Designing an antibody against ribosomal silencing factor RsfS

The target is RsfS from Bacteroidales: MVVKKIENKLSQIMVEIAIKGMQDKKAKDITTIDLRNVEGSLFDYYVICTGNSPSHVDTISEAVDLEIKKSTGINPKKVEGLQNCQWVLLDYFDVIVHVMLEETRDFYKIEQMWKDAPQKHLENIE

The starting antibody Fv, numbered sequentially along each chain: VH: DVQLQESGPSLVKPSQTLSLTCSVTGDSITFGFWSWIRKFPGNRLEYMGYVEIGGLTGYNPSLKSRISITRDTSKNQYYLDLNSVTTEDTATYYCANLKKDYWGQGTLVTVSA VL: DIVLTQSPATLSVTPGNSVSLSCRASQSISSDLHWYQQKSHESPRLLIKAASTRVSGIPSRFSGSGSGTDFTLSINSVETEDFGMYFCQQGYPFPLTFGGGTKLEIK

Computed backbone of the complex, before any changes:
């Protein structure tokens, strides 16, 4: 319980840092999903964004990784999807980052699985 | 062309663990929702659960304490472990990706003493 | 869990006639309803996704309609290859569930 509370504060900070990395590289449709009150959830947040090409997805993913590393010293537990960059996952324990091509995101609709959890849809910077 | 093929024992004794493998060719299991679905005698279908990117899983609550779905992306395989089986677990087991309409042939597993 | 109730359980039809299969959800699922066909000794095949969108390669005699709780699969001018089981499947919320099926058989 106390450990969960401490990780919640770090996870909120990591969400903001991930968003900064996404925005710096002009990711689109940035969406956060708050899973903290979902019973049985192992994660505090999903952070999802869209890149317009595989190279843009790669660039956004790198920016998120570097920004979190710079600000917190934390490396992801796991990174997947870099081989083709249609869908890249960065696993930061309590915070899961998804960087996806638009067509991949529209096809899978992963945020629809959690549409009953609080979601925040950020305005695109451009 | 994409193929999903289930493999594993066709007969399992009660209280044992049922273990199945889905071998996938023609597409990567790295992302998407890679599922196990079973069909009971009498044609009732049950969605058991999935594994997705990062090894993240979702399980039917009816099976939560007994089910584990894992994967090995280097072999392009994903797996089902169902613990403590009873005769009520007798079914044809399918691996599937519902979004892409990929289905294996199905494998009949009988749970019998 | 969402209960999907399919009716009728068995539908006998002469080839050339048209039929409608019903699927009713225990609560609103918007348009997250999909239709599958399964013939003897085959794996299921997706016919209709999102209530009304025919999958590429599926004959135009198949159509789907409905939203909320009441959904219908229609087959205009049934052909002999259409006989088999038909299942509806809801895509949200989790866990995903299937209906009990409708057997379409020759009269």

Every structure and binding outcome here comes from computer models of the complex, and none has been measured.

What happens with VH F31W+I53V? The pair ranks far worse than the starting design, our initial baseline. Phe31 in CDR-H1 rests against target Gln86, Trp87 and Tyr108, and Ile53 in CDR-H2 against target Glu80, Trp87 and Leu89. With one enlarged and the other shortened, the model cannot place the antibody reliably.

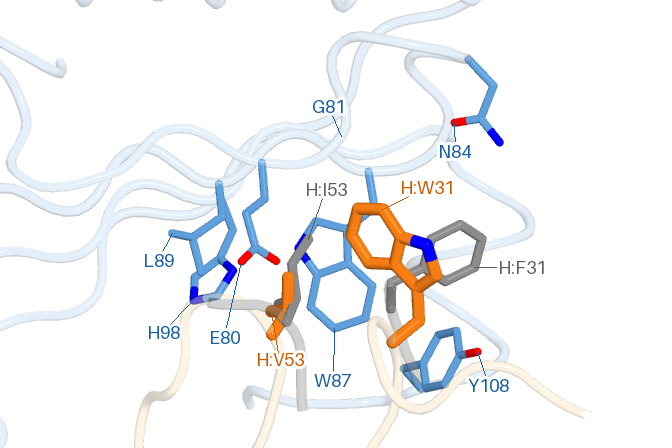
VH F31W+I53V near target Glu80, Trp87, Leu89 and Tyr108, with old side chains gray, new ones orange and target residues blue. Dashes in these pictures mark polar contacts in a single prediction; the discussion ignores those that don't recur across predictions.

How does VH F31I+G32P fare? The calculation strongly disfavors it. Isoleucine removes the aromatic ring at 31, while proline stiffens CDR-H1 where Gly32 grazed target Trp87 and Tyr108. No dependable binding geometry emerges, and either mutation could be responsible.

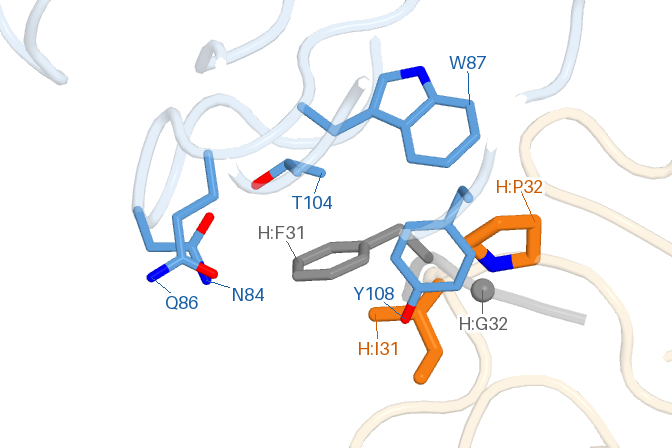
VH F31I+G32P beside target Gln86, Trp87 and Tyr108.

What about VH T30G + VL P93K? This is predicted to boost binding greatly and becomes the baseline. In CDR-L3, Pro93 had no lasting contact, whereas Lys93 forms a salt bridge with target Asp116. VH Gly30, like the threonine, only brushes target Glu80. Elsewhere, VH Phe33 gains target Trp87, VH Arg71 is no longer close to the like-charged target Lys78, and VL Tyr92 leaves target Gln112 and Met113. The new charge pairing may help, but the mutations are not tested separately.

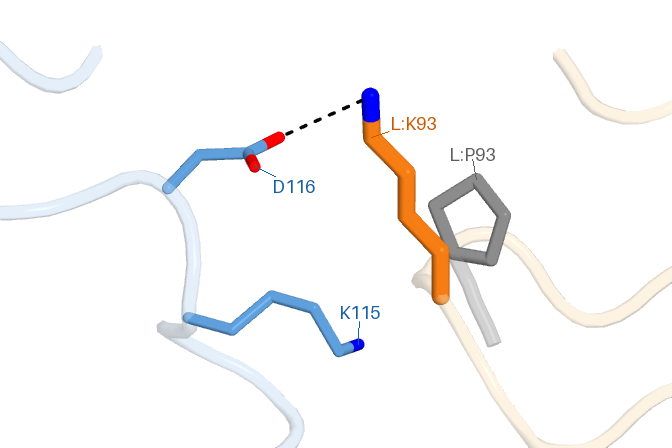
VL P93K with target Lys115 and Asp116.

What does VH I53K do? Its predicted effect is strongly negative, and the docking becomes uncertain. Although lysine could in principle pair with target Glu80, it replaces a side chain nestled against target Trp87 and Leu89. Putting a charge on that hydrophobic strand surface is probably costly.

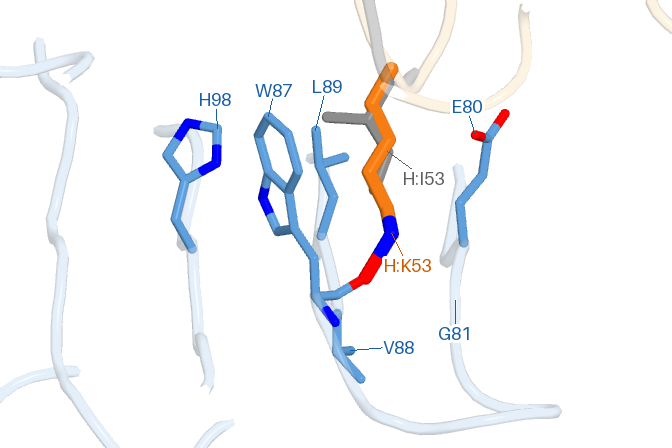
VH I53K among target Glu80, Trp87 and Leu89.

Where does VH E52H + VL F94H land? It ranks far below the baseline. In CDR-H2, Glu52 skimmed target Tyr46 and Trp87, and His52 now packs against Trp87. In CDR-L3, however, Phe94 lay against target Met113, which the more polar His94 hardly reaches. That lost hydrophobic contact may outweigh the gain.

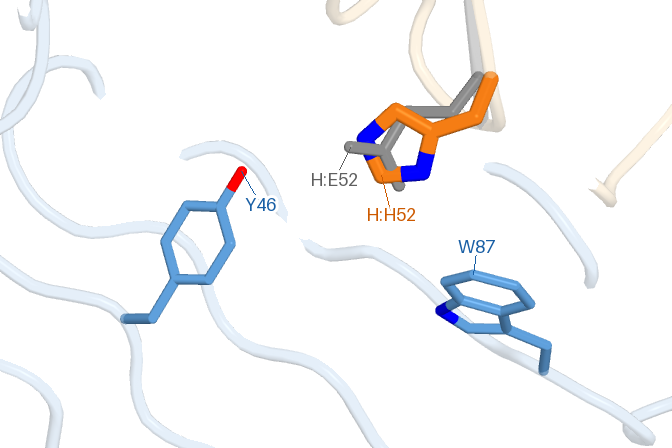
VH E52H next to target Tyr46 and Trp87.

How does the calculation treat VH G32H + VL K93R? It heavily disfavors the pair and settles on no clear arrangement. Arginine keeps the charge that paired with target Asp116, so the likelier suspect is histidine, which adds a ring where VH Gly32 sat beside target Trp87 and Tyr108.

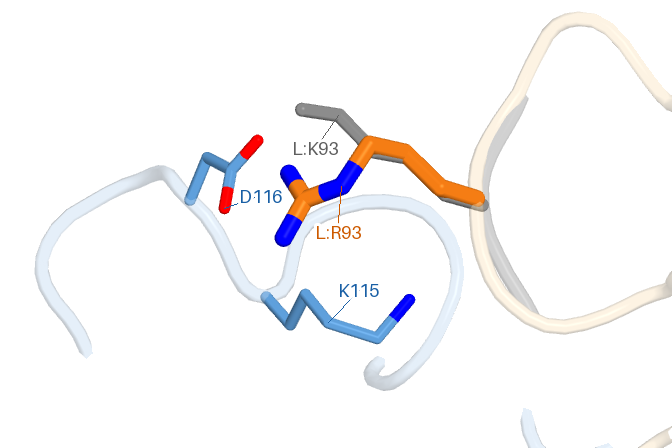
VL K93R laid onto the baseline pose, near target Lys115 and Asp116.

What comes of VH F31S+G54Y? Predicted binding falls sharply, with no trustworthy pose. Serine gives up the broad packing surface of Phe31. Tyrosine adds bulk in CDR-H2 where the backbone of Gly54 hydrogen-bonds to target Lys78 and Glu80, a close approach that may leave little room.

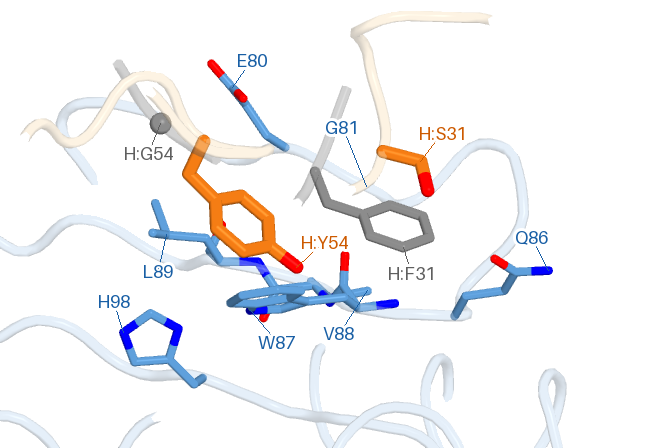
VH F31S+G54Y laid onto the baseline pose, near target Glu80, Gln86, Trp87 and Leu89.

What is the effect of VH G30E+G32S? It is predicted to be strongly negative. Glu30 brings a negative charge close to target Glu80. Ser32 packs against target Tyr108 and VH Leu56 picks up Ile96, but VH Phe31 loses Gln86 and Tyr108, and VH Phe33 loses Trp87. Repulsion and disturbed CDR-H1 packing could both contribute.

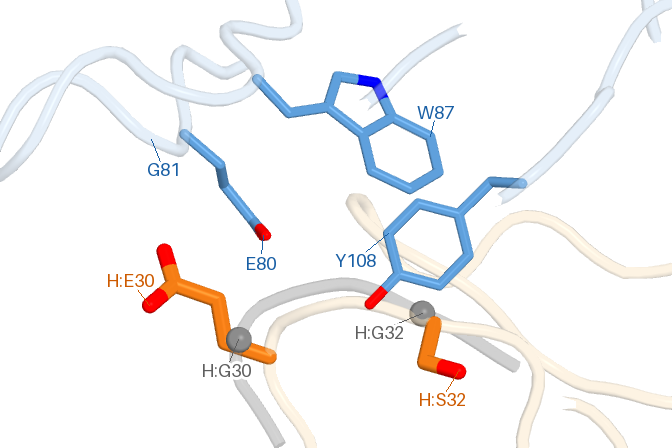
VH G30E+G32S near target Glu80, Trp87 and Tyr108.

How does VH L56I + VL Y92D compare? It ranks better, and both mutations are carried forward. In CDR-H2, Ile56 keeps leucine's contact with target Phe43 and trades Leu89 for Ile96. In CDR-L3, Tyr92 leaned on target Lys115 and made a backbone hydrogen bond to it, whereas Asp92 forms a salt bridge. An acid suits that lysine, though the credit may be shared.

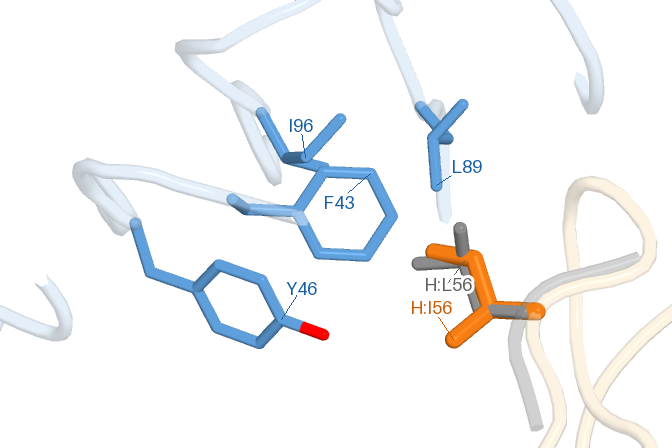
VH L56I with target Phe43, Leu89 and Ile96.

What follows from VH F33Y+G54L? The pair is predicted to diminish binding greatly, and its placement is unresolved. Phe33 in CDR-H1 touches target Trp87, Tyr108, Ile110 and Met113, largely hydrophobic surroundings that may not accept a hydroxyl. Leucine, meanwhile, could crowd the backbone hydrogen bonds at 54.

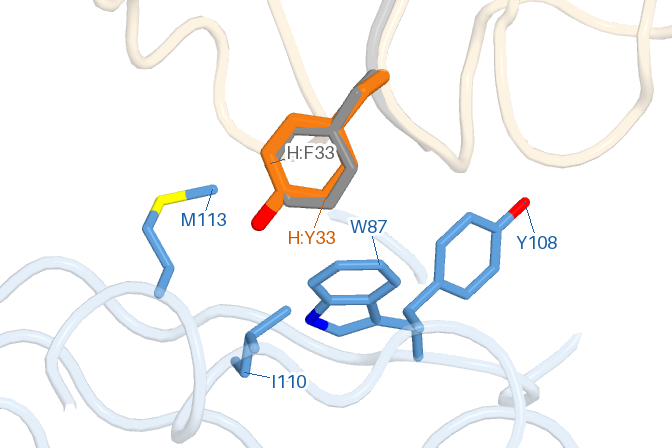
VH F33Y laid onto the baseline pose, among target Trp87, Tyr108, Ile110 and Met113.

What does VH Y50S+E52V bring? It ranks much worse. Val52 packs against target Trp87, but Ser50 loses the contact Tyr50 made from CDR-H2 to target Met113. The antibody shifts, gaining contacts that include a salt bridge from VL Asp32 to target Lys109, while VH Phe33, Ile56 and Lys100 lose target Ile110, Phe43 and Phe107, respectively. The original hydrophobic fit seems to matter more.

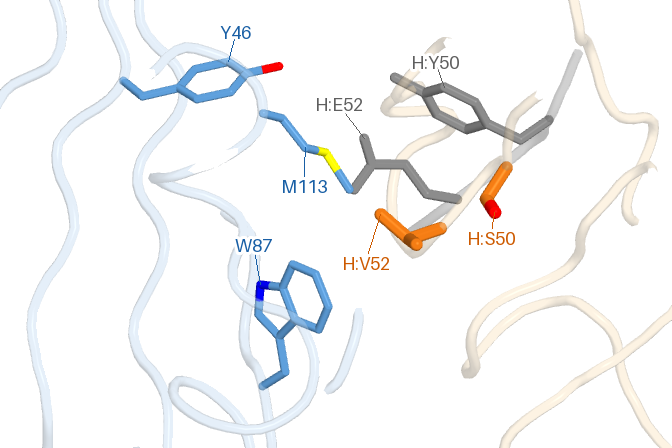
VH Y50S+E52V near target Tyr46, Trp87 and Met113.

How about VL L96Y? The calculation favors it, making it the new baseline. Leu96 in CDR-L3 had no consistent target contact, and Tyr96 just reaches Met113. VL Asp92 also gains a backbone hydrogen bond to target Lys115. So light a touch explains little, but the larger ring may help position the loop.

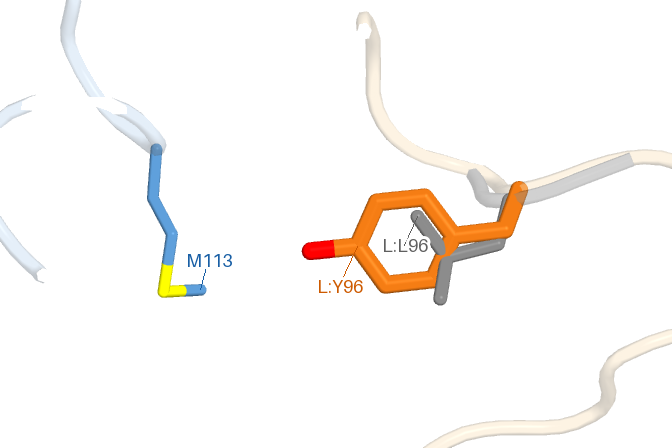
VL L96Y beside target Met113.

What happens with VL D92N+Y96F? The predicted effect is negative. Asn92 keeps the backbone hydrogen bond to target Lys115 but replaces the salt bridge with a neutral hydrogen bond. Phe96 packs more fully against target Met113, and VH Ile56 and VL Lys93 regain target Ile96 and Asp116, contacts that had lapsed in the baseline. The missing charge is a plausible cause, though the lost hydroxyl may matter too.

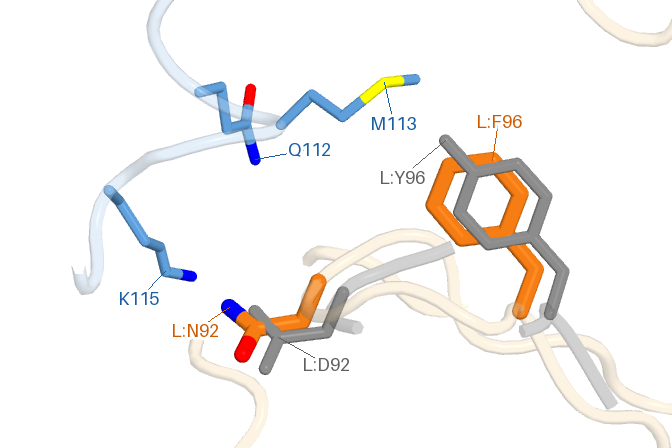
VL D92N+Y96F with target Gln112, Met113 and Lys115.

How does VH F31V perform? It ranks far worse. Valine keeps target Trp87 but loses Gln86 and Tyr108, and VL Asp92 loses its backbone hydrogen bond. Regained contacts with target Ile96 and Asp116 do not compensate. This single mutation suggests that phenylalanine's reach, from the Trp87 strand to the Tyr108 helix, is important.

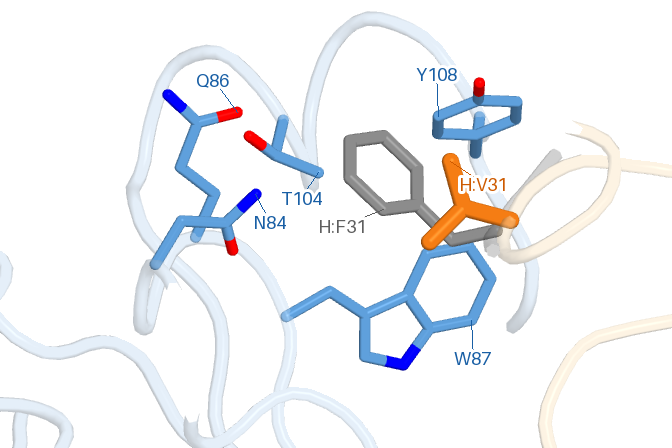
VH F31V near target Gln86, Trp87 and Tyr108.

What is predicted for VH G54E+I56V? Binding is expected to drop steeply, and the model finds no convincing pose. Glutamate adds bulk and negative charge where Gly54 approached target Glu80, while valine shortens the side chain resting on target Phe43.

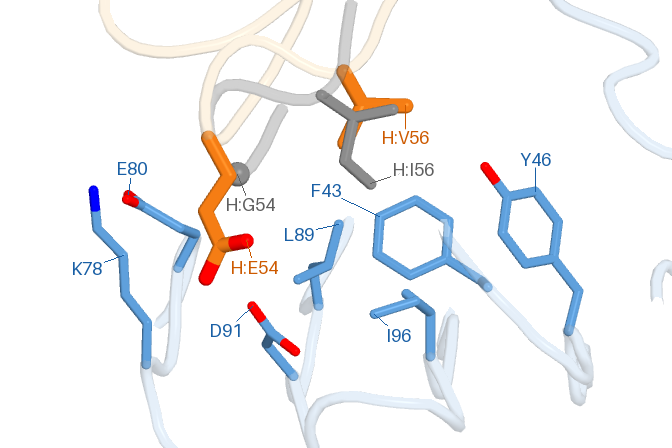
VH G54E+I56V near target Phe43, Lys78, Glu80 and Leu89.

Where does VH Y50F+G54S rank? It falls far below the baseline, again without a reliable pose. Both changes are modest: the ring against target Met113 loses its hydroxyl, and position 54 gains a small side chain. That site may need glycine's size or backbone freedom, although every replacement there comes with another mutation.

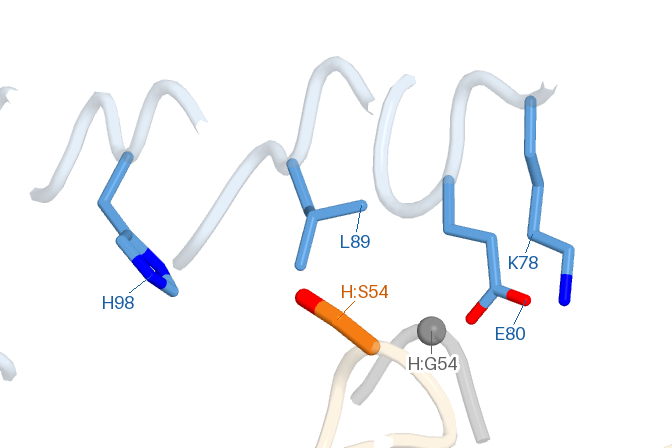
VH G54S laid onto the baseline pose, near target Lys78 and Glu80.

What does VH I56V do alone? It is strongly disfavored by the calculation. Valine still touches target Phe43, and VH Glu52, Pro61 and Lys64 gain contacts with target Tyr46, Glu39 and Gly40, respectively, while VL Asp92 loses its backbone hydrogen bond. These changes do not clearly explain so large a drop, though valine may fill the site less well than leucine or isoleucine.

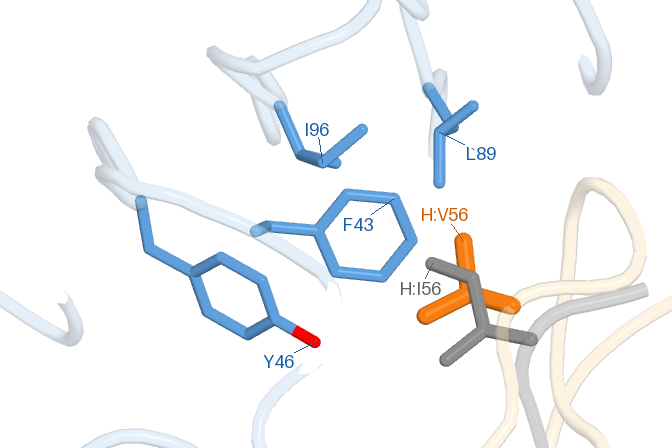
VH I56V with target Phe43, Tyr46, Leu89 and Ile96.

The best design overall carries VH T30G+L56I and VL Y92D+P93K+L96Y. It ranks far better than the start and has a confidently predicted interface.

Its sequence is: VH: DVQLQESGPSLVKPSQTLSLTCSVTGDSIGFGFWSWIRKFPGNRLEYMGYVEIGGITGYNPSLKSRISITRDTSKNQYYLDLNSVTTEDTATYYCANLKKDYWGQGTLVTVSA VL: DIVLTQSPATLSVTPGNSVSLSCRASQSISSDLHWYQQKSHESPRLLIKAASTRVSGIPSRFSGSGSGTDFTLSINSVETEDFGMYFCQQGDKFPYTFGGGTKLEIK

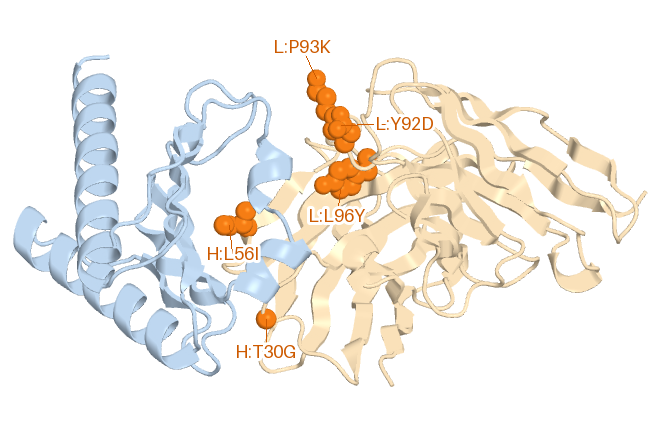
The final complex, with the target pale blue, the binder pale orange and side chains that differ from the start as orange spheres.

For RsfS, the predictions favor a closely fitted hydrophobic core. VH Phe31 and Phe33 span target Trp87 and Tyr108, with Phe33 and VH Tyr50 covering Met113. VH Ile53 lies against target Trp87 and Leu89, and VH Ile56 against Phe43. Glycine at VH 54 lets the backbone hydrogen-bond to target Lys78 and Glu80. VH Arg71 pairs with target Glu80, and VH Lys99 and Lys100 in CDR-H3 rest on Phe107, though these three are never varied.

In the light chain, the predictions favor an acid at VL 92 facing target Lys115, and tyrosine at VL 96. VL Lys93 arrives with a large predicted gain, but its salt bridge to target Asp116 is absent from the final model.

The clearest things to avoid are shrinking VH 31 or 56 to valine and putting lysine at VH 53. Paired mutations also argue, less directly, against side chains at VH 32 and 54, acids near target Glu80, and giving up the aromatic rings that rest on target Met113.